A glutamine on one of the target's helices offers both its side chain and its backbone to the nanobody that sits against it. The target is a tetratricopeptide repeat-containing protein from Thiohalomonas denitrificans. All structures and outcomes described here are computational predictions, judged at the interface rather than measured.

Target sequence: MIKPVRRAVFFGLILASLVSGCAMQPPTPATTPQNPAVAELLAAASAETSAGRFPQAIAVLERALRIEPRNPLLWQELARVYLQRGDYRQAEQMAARSNSWVGSNRSLLAENWRIIGAAREQRGDPTGARAAFERAAQLEHL

Starting nanobody: QVQLQESGGGLVQPGGSLRLSCAASGTIISSLVLGWYRQAPGKERELVASITGSGTTNYAESVEGRFTISRDNVKNTLYLQMNSLKPEDTAMYYCRDFLRNSWGQGTQVTVSS

Predicted structure:
Amino acid sequence: MIKPVRRAVFFGLILASLVSGCAMQPPTPATTPQNPAVAELLAAASAETSAGRFPQAIAVLERALRIEPRNPLLWQELARVYLQRGDYRQAEQMAARSNSWVGSNRSLLAENWRIIGAAREQRGDPTGARAAFERAAQLEHL
Amino acid sequence: QVQLQESGGGLVQPGGSLRLSCAASGTIISSLVLGWYRQAPGKERELVASITGSGTTNYAESVEGRFTISRDNVKNTLYLQMNSLKPEDTAMYYCRDFLRNSWGQGTQVTVSS
């Protein structure tokens, strides 16, 4: 997540006047679900993915996508699940869909290009994989 | 931060065997897409074997049938069992986490003719 803890901070809202004047949670438009139900579904899908329950993760993500079909985080998480299953063509397609909604968020774009690179490498396209990894590295260079 | 540390390289005679290990820290290995690469002198780094979280494996044609990739989720360690080693297997071997594009430092395998 976050930069080195320079604070700005804020802290679960829950911040009161004793804590006067801390900003709460500024969302980055392309990375934060606007619907709380989708945020919960994304968290659930991430938990299922970490537990290795990939069919369950997909079902949860598909439900979330019916609510926010243009949310790049959902498409990216779906791409990760397909990559973990060895469904490399699907993984590449889902990461490309994520890219179509990301806008200018360089971190999210770089993550998608790494997923694409991994998928291409596994499909026997090392030239395409190298290009994707180079694109991801360029997005992370400041 | 994911850290990867290879070990198990060394000098071996043709026809011999080695088992490489890649210890992971900073994350749970079962959630990673991992691979072994090798780089011989003067050549580009090439994929040798990979394994996904679901256990799907992939091997370079030059090592299929001789090398086996596996992982131990309890020890958080990736392995490469290398049998029937040949001089052309001589290279620096690297462990990689594809999603974070993280690499280990490498372990040298030398198959002396």
């Amino acid at each position: 997540m976050i930069k080195p803890v320079r604070r700005a901070v804020f802290f679960g809202l829950i911040l009161a006047s004793l804590v006067s004047g801390c900003a709460m949670q500024p969302p980055t438009p392309a990375t934060t679900p606007q619907n709380p139900a989708v945020a919960e579904l994304l968290a659930a899908a991430s938990a299922e993915t970490s537990a290795g329950r990939f069919p369950q993760a997909i079902a949860v993500l598909e439900r979330a996508l019916r609510i926010e079909p243009r949310n790049p985080l959902l498409w990216q998480e779906l791409a990760r699940v397909y990559l973990q299953r060895g469904d490399y063509r699907q993984a590449e397609q889902m990461a490309a869909r994520s890219n179509s909604w990301v806008g200018s968020n360089r971190s999210l774009l770089a993550e998608n290009w790494r997923i694409i690179g991994a998928a291409r490498e596994q499909r026997g396209d090392p030239t395409g994989a190298r290009a994707a990894f180079e694109r991801a590295a360029q997005l992370e260079h400041l | 931060q994911v850290q990867l540390q290879e070990s198990g390289g060394g000098l071996v005679q043709p026809g011999g065997s080695l088992r490489l290990s890649c210890a992971a820290s900073g994350t749970i290995i079962s959630s990673l897409v991992l691979g072994w690469y090798r780089q011989a002198p003067g050549k580009e780094r090439e994929l040798v074997a990979s394994i996904t979280g679901s256990g799907t494996t992939n091997y370079a044609e030059s090592v299929e049938g001789r090398f086996t990739i596996s992982r131990d989720n309890v020890k958080n360690t990736l392995y490469l069992q290398m049998n029937s080693l040949k001089p052309e297997d001589t290279a620096m071997y690297y462990c990689r986490d594809f999603l974070r594009n993280s690499w280990g430092q490498g372990t040298q395998v030398t198959v002396s003719s």

Residues are numbered sequentially along each chain, without an antibody numbering scheme. The glutamine is the target's Gln84, met by the binding loops CDR1 and CDR2. CDR3 lies against the target's Leu83, Arg114, Ile115, Ala118, Glu121 and Phe133, while the nanobody framework reaches Glu121 and Arg130. Each variant is made from the working design, the best so far, and compared with it. All substitutions are in the nanobody.

## Histidine at 52

What follows from changing threonine 52 to histidine in CDR2? Affinity is expected to fall sharply. Thr52 hydrogen-bonds to the backbone of the target's Gln84 and rests against Gln84 and Tyr88. The histidine variant has no reliable pose, perhaps because a ring is too bulky for this space.

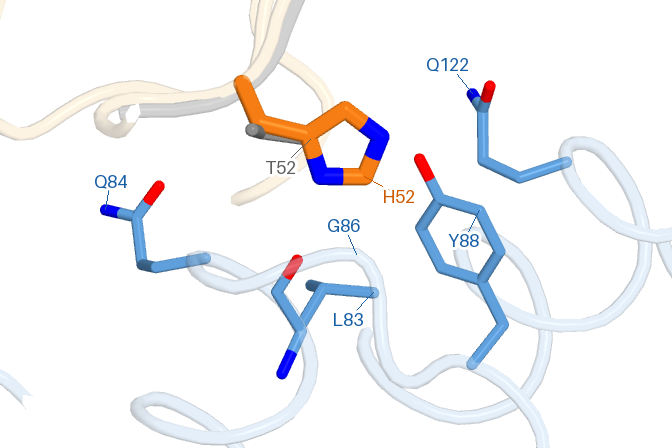
Threonine 52 to histidine, overlaid on the earlier pose near the target's Gln84 and Tyr88, with the old side chain gray, the new one orange and target residues blue. Only one of the repeated predictions is pictured each time, with dashes for its possible hydrogen bonds; the discussion ignores those that don't recur across predictions.

## Arginine at 99

How does leucine 99 to arginine, in CDR3, fare? It is expected to reduce affinity greatly. Leu99 nestles against the target's Leu83 and Ile115, and its backbone hydrogen-bonds to Arg114. With arginine, no dependable pose emerges. A positive charge probably suits neither the hydrophobic patch nor the neighboring target arginine.

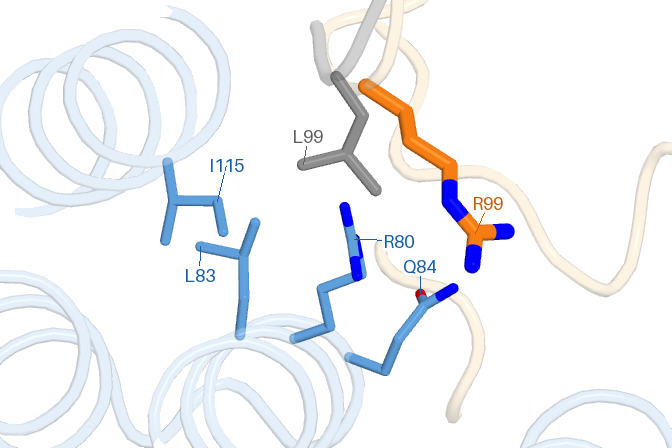
Leucine 99 to arginine, overlaid on the earlier pose near the target's Leu83 and Ile115.

## Alanine at 53, aspartate at 101

What if glycine 53 to alanine in CDR2 accompanies asparagine 101 to aspartate in CDR3? The pair is expected to reduce affinity. The backbone of Gly53 hydrogen-bonds to the target's Gln84, while Asn101 only grazes Arg114 and Phe133. The variant cannot be placed with confidence, and this result alone cannot separate the substitutions.

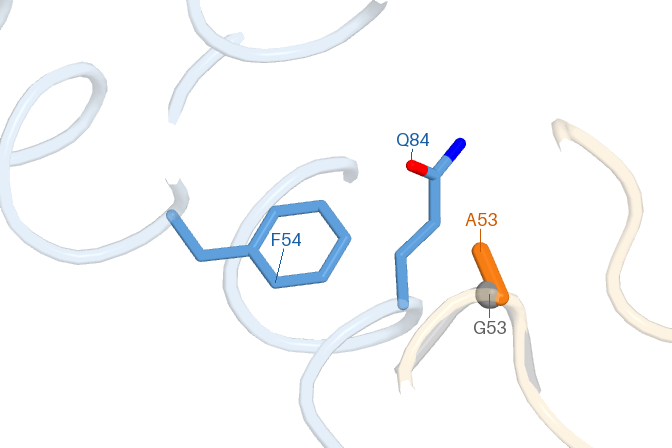
Glycine 53 to alanine, beside the target's Phe54 and Gln84.

## Aspartate at 101

What does asparagine 101 to aspartate do alone? It is expected to enhance affinity, and Asp101 enters the working design. The glancing contact becomes packing against the target's Phe133. A negative charge may also suit the nearby Arg114, though no salt bridge appears. This points to Ala53 as the previous variant's problem, possibly because the loop needs glycine's small size or backbone freedom.

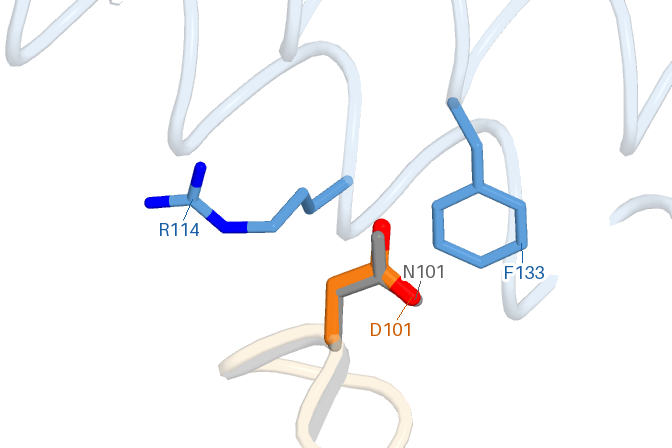
Asparagine 101 to aspartate, beside the target's Arg114 and Phe133.

## Methionine at 50, leucine at 101

How do serine 50 to methionine in CDR2 and aspartate 101 to leucine fare together? A large drop in affinity is expected. The nanobody's Ser50 hydrogen-bonds to the target's Gln122, and Asp101 leans on Phe133. Both polar groups give way to larger hydrophobic ones, and no trustworthy pose results. Either change could be responsible.

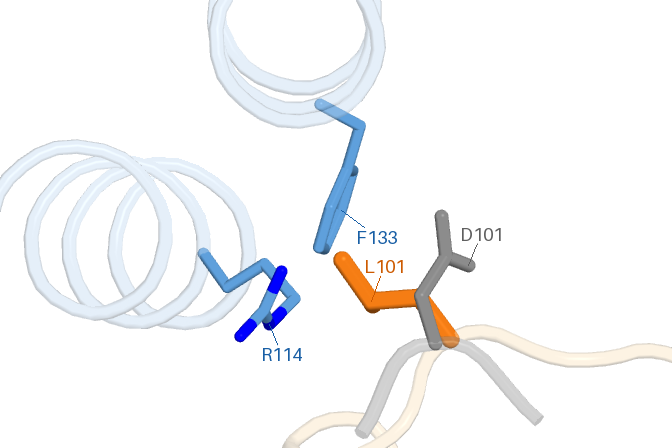
Aspartate 101 to leucine, overlaid on the earlier pose near the target's Arg114 and Phe133.

## Isoleucine at 52

What comes of threonine 52 to isoleucine? Affinity is expected to rise, so Ile52 is carried forward. It gives up the hydrogen bond to the target's Gln84 backbone but packs against Gln84, Tyr88 and now Gln122. Elsewhere, the salt bridge from framework Glu44 to the target's Arg130 disappears. Isoleucine branches like threonine, and its extra hydrophobic surface seems to outweigh these losses.

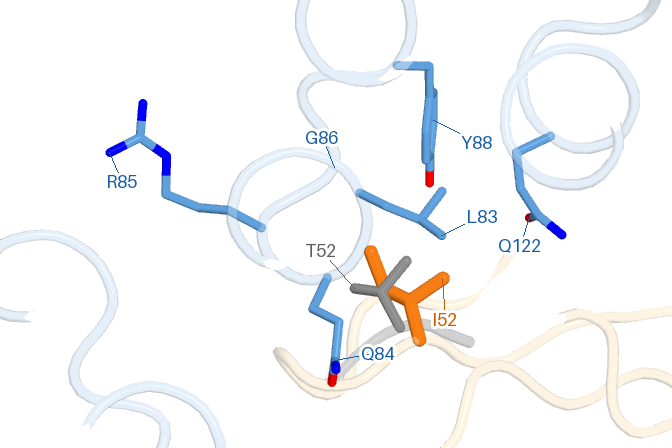
Threonine 52 to isoleucine, among the target's Gln84, Tyr88 and Gln122.

## Arginine at 53, asparagine at 99

What happens with glycine 53 to arginine plus leucine 99 to asparagine? Together they are expected to reduce affinity severely. Gly53 now lightly brushes the target's Phe54 and Gln84, while Leu99 still covers Leu83 and Ile115. The variant lacks a credible pose. Crowding at 53 and lost hydrophobic packing at 99 are both plausible causes.

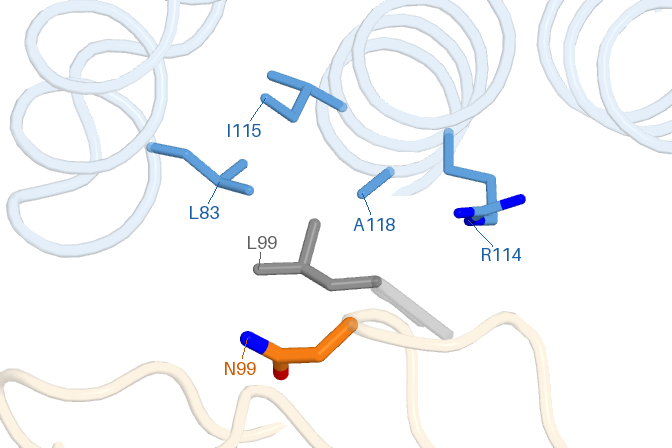
Leucine 99 to asparagine, overlaid on the earlier pose near the target's Leu83, Arg114 and Ile115.

## Arginine at 54

What is the effect of serine 54 to arginine in CDR2? Much weaker affinity is expected. Ser54 lies against the target's Phe54 and hydrogen-bonds to the Gln84 backbone through both its own backbone and its side chain. Arginine yields no reliable pose, suggesting that a long side chain cannot replace a hydroxyl at such close range.

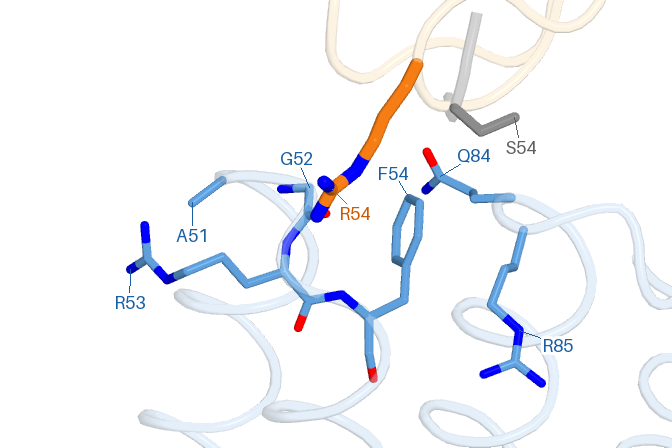
Serine 54 to arginine, overlaid on the earlier pose near the target's Phe54, Gln84 and Arg85.

## Isoleucine at 53, asparagine at 54

And glycine 53 to isoleucine with serine 54 to asparagine? This combination is expected to reduce affinity greatly. Both original residues sit close to the target's Phe54 and Gln84, and enlarging them leaves the pose uncertain. The loop may have little spare room here, though neither substitution can be singled out.

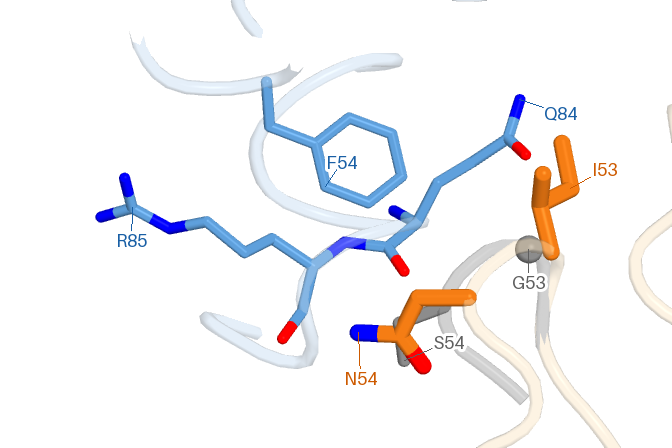
Glycine 53 to isoleucine and serine 54 to asparagine, overlaid on the earlier pose near the target's Phe54 and Gln84.

## Serine at 100

How does arginine 100 to serine, in CDR3, compare? Affinity is expected to stay about the same, and the working design keeps its arginine. Either residue only skims the target's Arg114, so this side chain seems to contribute little.

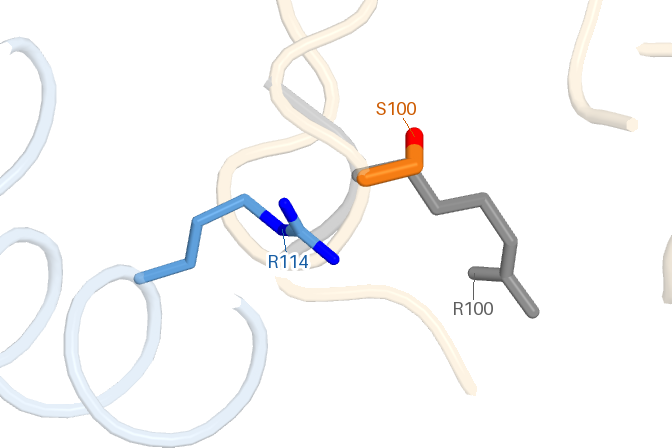
Arginine 100 to serine, beside the target's Arg114.

## Lysine at 56

What does threonine 56 to lysine do in CDR2? The substitution is expected to enhance affinity and joins the working design. Thr56 has no consistent contact, whereas Lys56 just reaches the target's Gly86 and Tyr88. The salt bridge between the nanobody's Glu44 and the target's Arg130 also returns. That distant change may help, but the lysine's own faint contacts do not explain the gain.

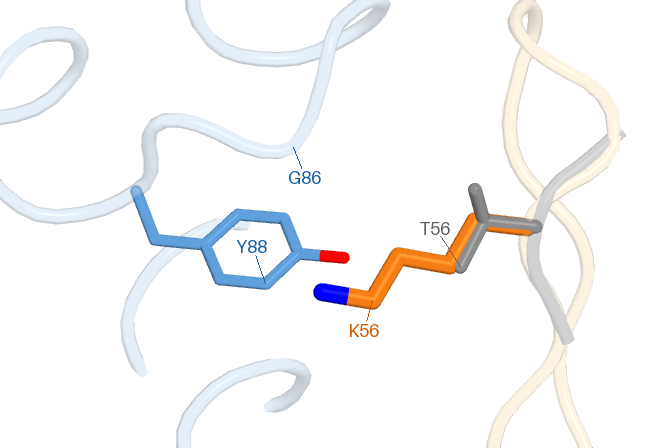
Threonine 56 to lysine, beside the target's Gly86 and Tyr88.

## Threonine at 31, leucine at 96

What results from serine 31 to threonine in CDR1 with arginine 96 to leucine in CDR3? A steep loss of affinity is expected. The backbone of Ser31 hydrogen-bonds to the target's Gln84, and Arg96 lies against Phe133. No convincing pose remains. The added methyl might disturb CDR1, or leucine might fall short of the aromatic ring.

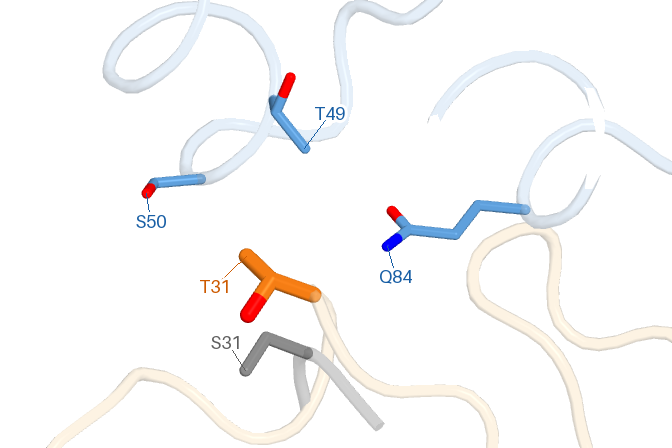
Serine 31 to threonine, near the target's Thr49, Ser50 and Gln84.

## Methionine at 98, serine at 100

What about phenylalanine 98 to methionine together with arginine 100 to serine, both in CDR3? They are expected to enhance affinity, and both are kept. In the working design, Phe98 contacts the target's Ala118 and Glu121 but no longer Phe133. Met98 reaches all of them, although the nanobody's Asp101 loses its own packing on Phe133. Ser100 still only skims Arg114. Since that substitution made little difference alone, methionine is the likelier contributor, perhaps because a flexible chain follows this surface better than a rigid ring.

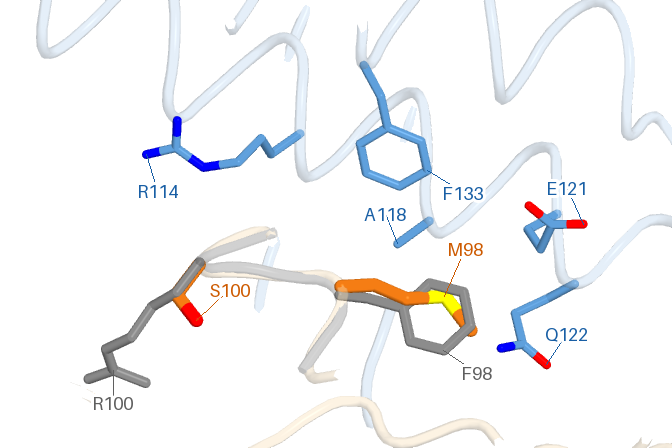
Phenylalanine 98 to methionine and arginine 100 to serine, near the target's Arg114, Ala118, Glu121 and Phe133.

## Lysine at 50

Where does serine 50 to lysine lead? It is expected to reduce affinity drastically. The serine hydrogen-bonds to the target's Gln122. Lysine can also donate hydrogen bonds, yet this variant has no dependable pose. Taken with the earlier methionine variant, this suggests that long side chains do not fit here.

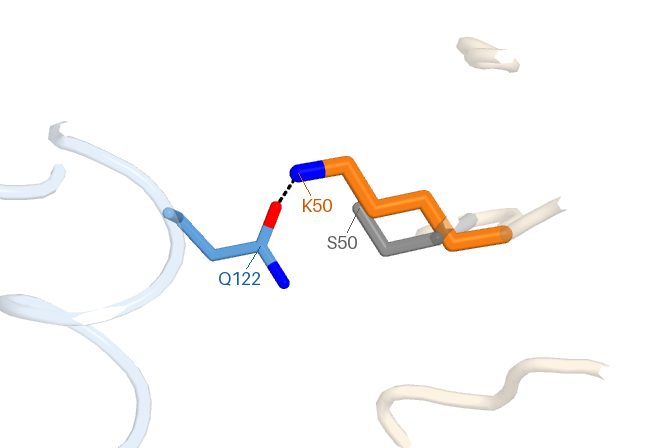
Serine 50 to lysine, beside the target's Gln122.

## Phenylalanine at 52

How does isoleucine 52 to phenylalanine turn out? Affinity is expected to drop a long way. Ile52 currently packs against the target's Gln84 and Tyr88, while the ring meets Leu83, Tyr88 and Gln122. Elsewhere, the nanobody's Val33 leaves the target's Leu83, Met98 leaves Glu121, and Asn58 loses its hydrogen bond to the Gln122 backbone. The ring appears to make room by displacing other contacts, consistent with the histidine result.

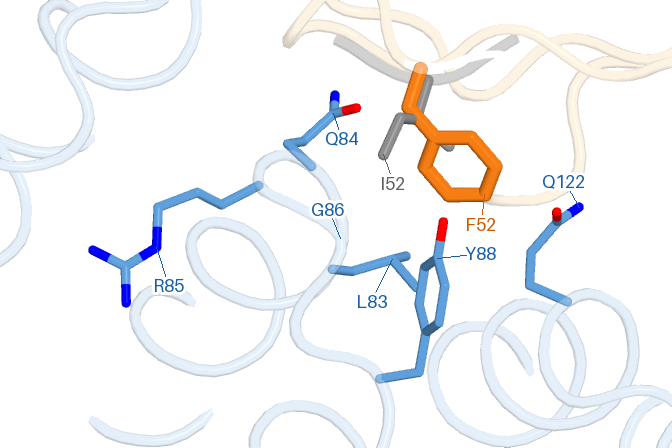
Isoleucine 52 to phenylalanine, among the target's Leu83, Gln84, Tyr88 and Gln122.

## Valine at 52

What happens on changing isoleucine 52 to valine? No real change in affinity is expected, so Ile52 stays. Valine keeps the packing against the target's Gln84 and Tyr88. The nanobody's Ser54 gains contact with the target's Arg85, and Lys56 hydrogen-bonds to the Gly86 backbone, without a net benefit. Either compact, branched hydrophobic residue seems to serve.

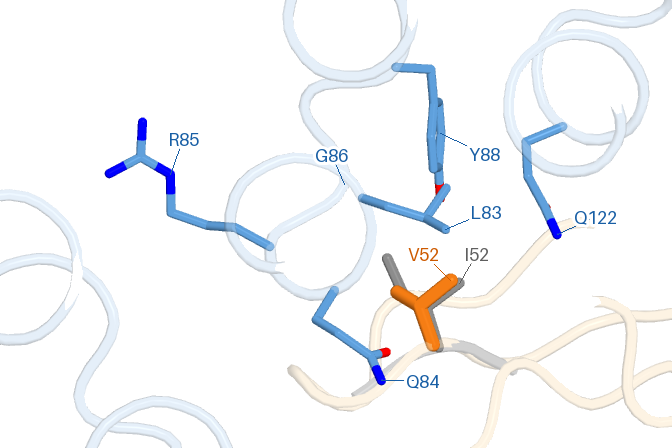
Isoleucine 52 to valine, among the target's Gln84, Arg85, Gly86 and Tyr88.

## Valine at 96

What does arginine 96 to valine bring? It is expected to reduce affinity. Arg96 reaches the target's Phe133, but valine makes no lasting contact. The nanobody's Tyr37 also stops packing on the target's Glu121, and Asn58 shifts its hydrogen bond from the backbone of Gln122 to that of Glu121. Arginine's length, and perhaps its charge's attraction to an aromatic ring, seem useful, which also fits the earlier leucine variant.

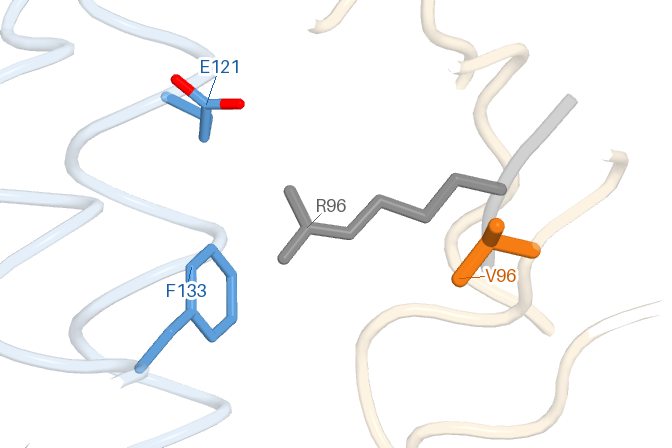
Arginine 96 to valine, near the target's Glu121 and Phe133.

## Arginine at 54 in a new setting

How does serine 54 to arginine behave in the current working design? Once more, it is expected to reduce affinity greatly. Arg54 rests on the target's Gly52, giving up serine's contact with Phe54 and its hydrogen bonds to Gln84. The nanobody's Ile52 also slides from the target's Tyr88 to Leu83. The larger side chain apparently pushes CDR2 out of position.

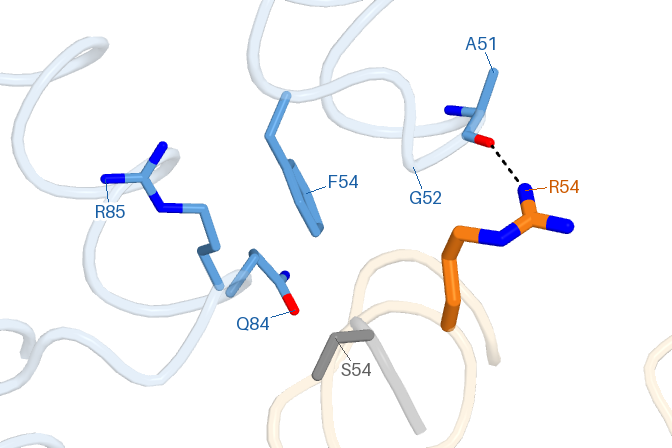
Serine 54 to arginine, near the target's Gly52, Phe54 and Gln84.

## What the predictions favor

The best design carries threonine 52 to isoleucine, threonine 56 to lysine, phenylalanine 98 to methionine, arginine 100 to serine and asparagine 101 to aspartate. Its interface is confidently modelled, and its affinity is expected to be far higher than that of the starting nanobody.

Final nanobody: QVQLQESGGGLVQPGGSLRLSCAASGTIISSLVLGWYRQAPGKERELVASIIGSGKTNYAESVEGRFTISRDNVKNTLYLQMNSLKPEDTAMYYCRDMLSDSWGQGTQVTVSS

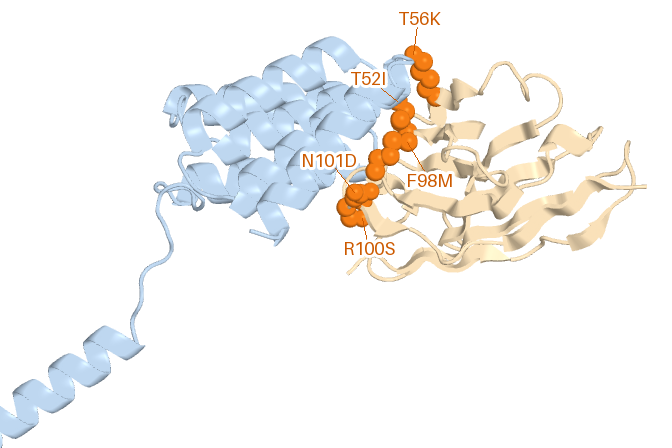
The whole final complex, with the target pale blue, the nanobody pale orange and side chains that differ from the start as orange spheres.

The predictions favor a close fit around the target's Gln84, which hydrogen-bonds to the nanobody backbone at 31, 32, 53 and 54. Glycine suits 53, serine suits 54, and isoleucine or valine suits 52, against the target's Tyr88. The target's Gln122 pairs with the nanobody's small, polar Ser50 and with Asn58.

The target's Leu83 and Ile115 favor hydrophobic cover, supplied by the nanobody's Leu99 and, over Leu83, Val33. Flexible Met98 and long Arg96 suit the surface around the target's Phe133. In the framework, Tyr37 and Leu47 meet the target's Glu121, and Glu44 pairs with Arg130. At the nanobody's edges, lysine at 56 and aspartate at 101 are favored, while 100 accepts arginine or serine.

The predictions argue against rings at nanobody position 52, long side chains at 50 or 54, and probably anything larger than glycine at 53. They also disfavor shortening Arg96 or replacing Leu99 with a charged, and possibly any polar, residue.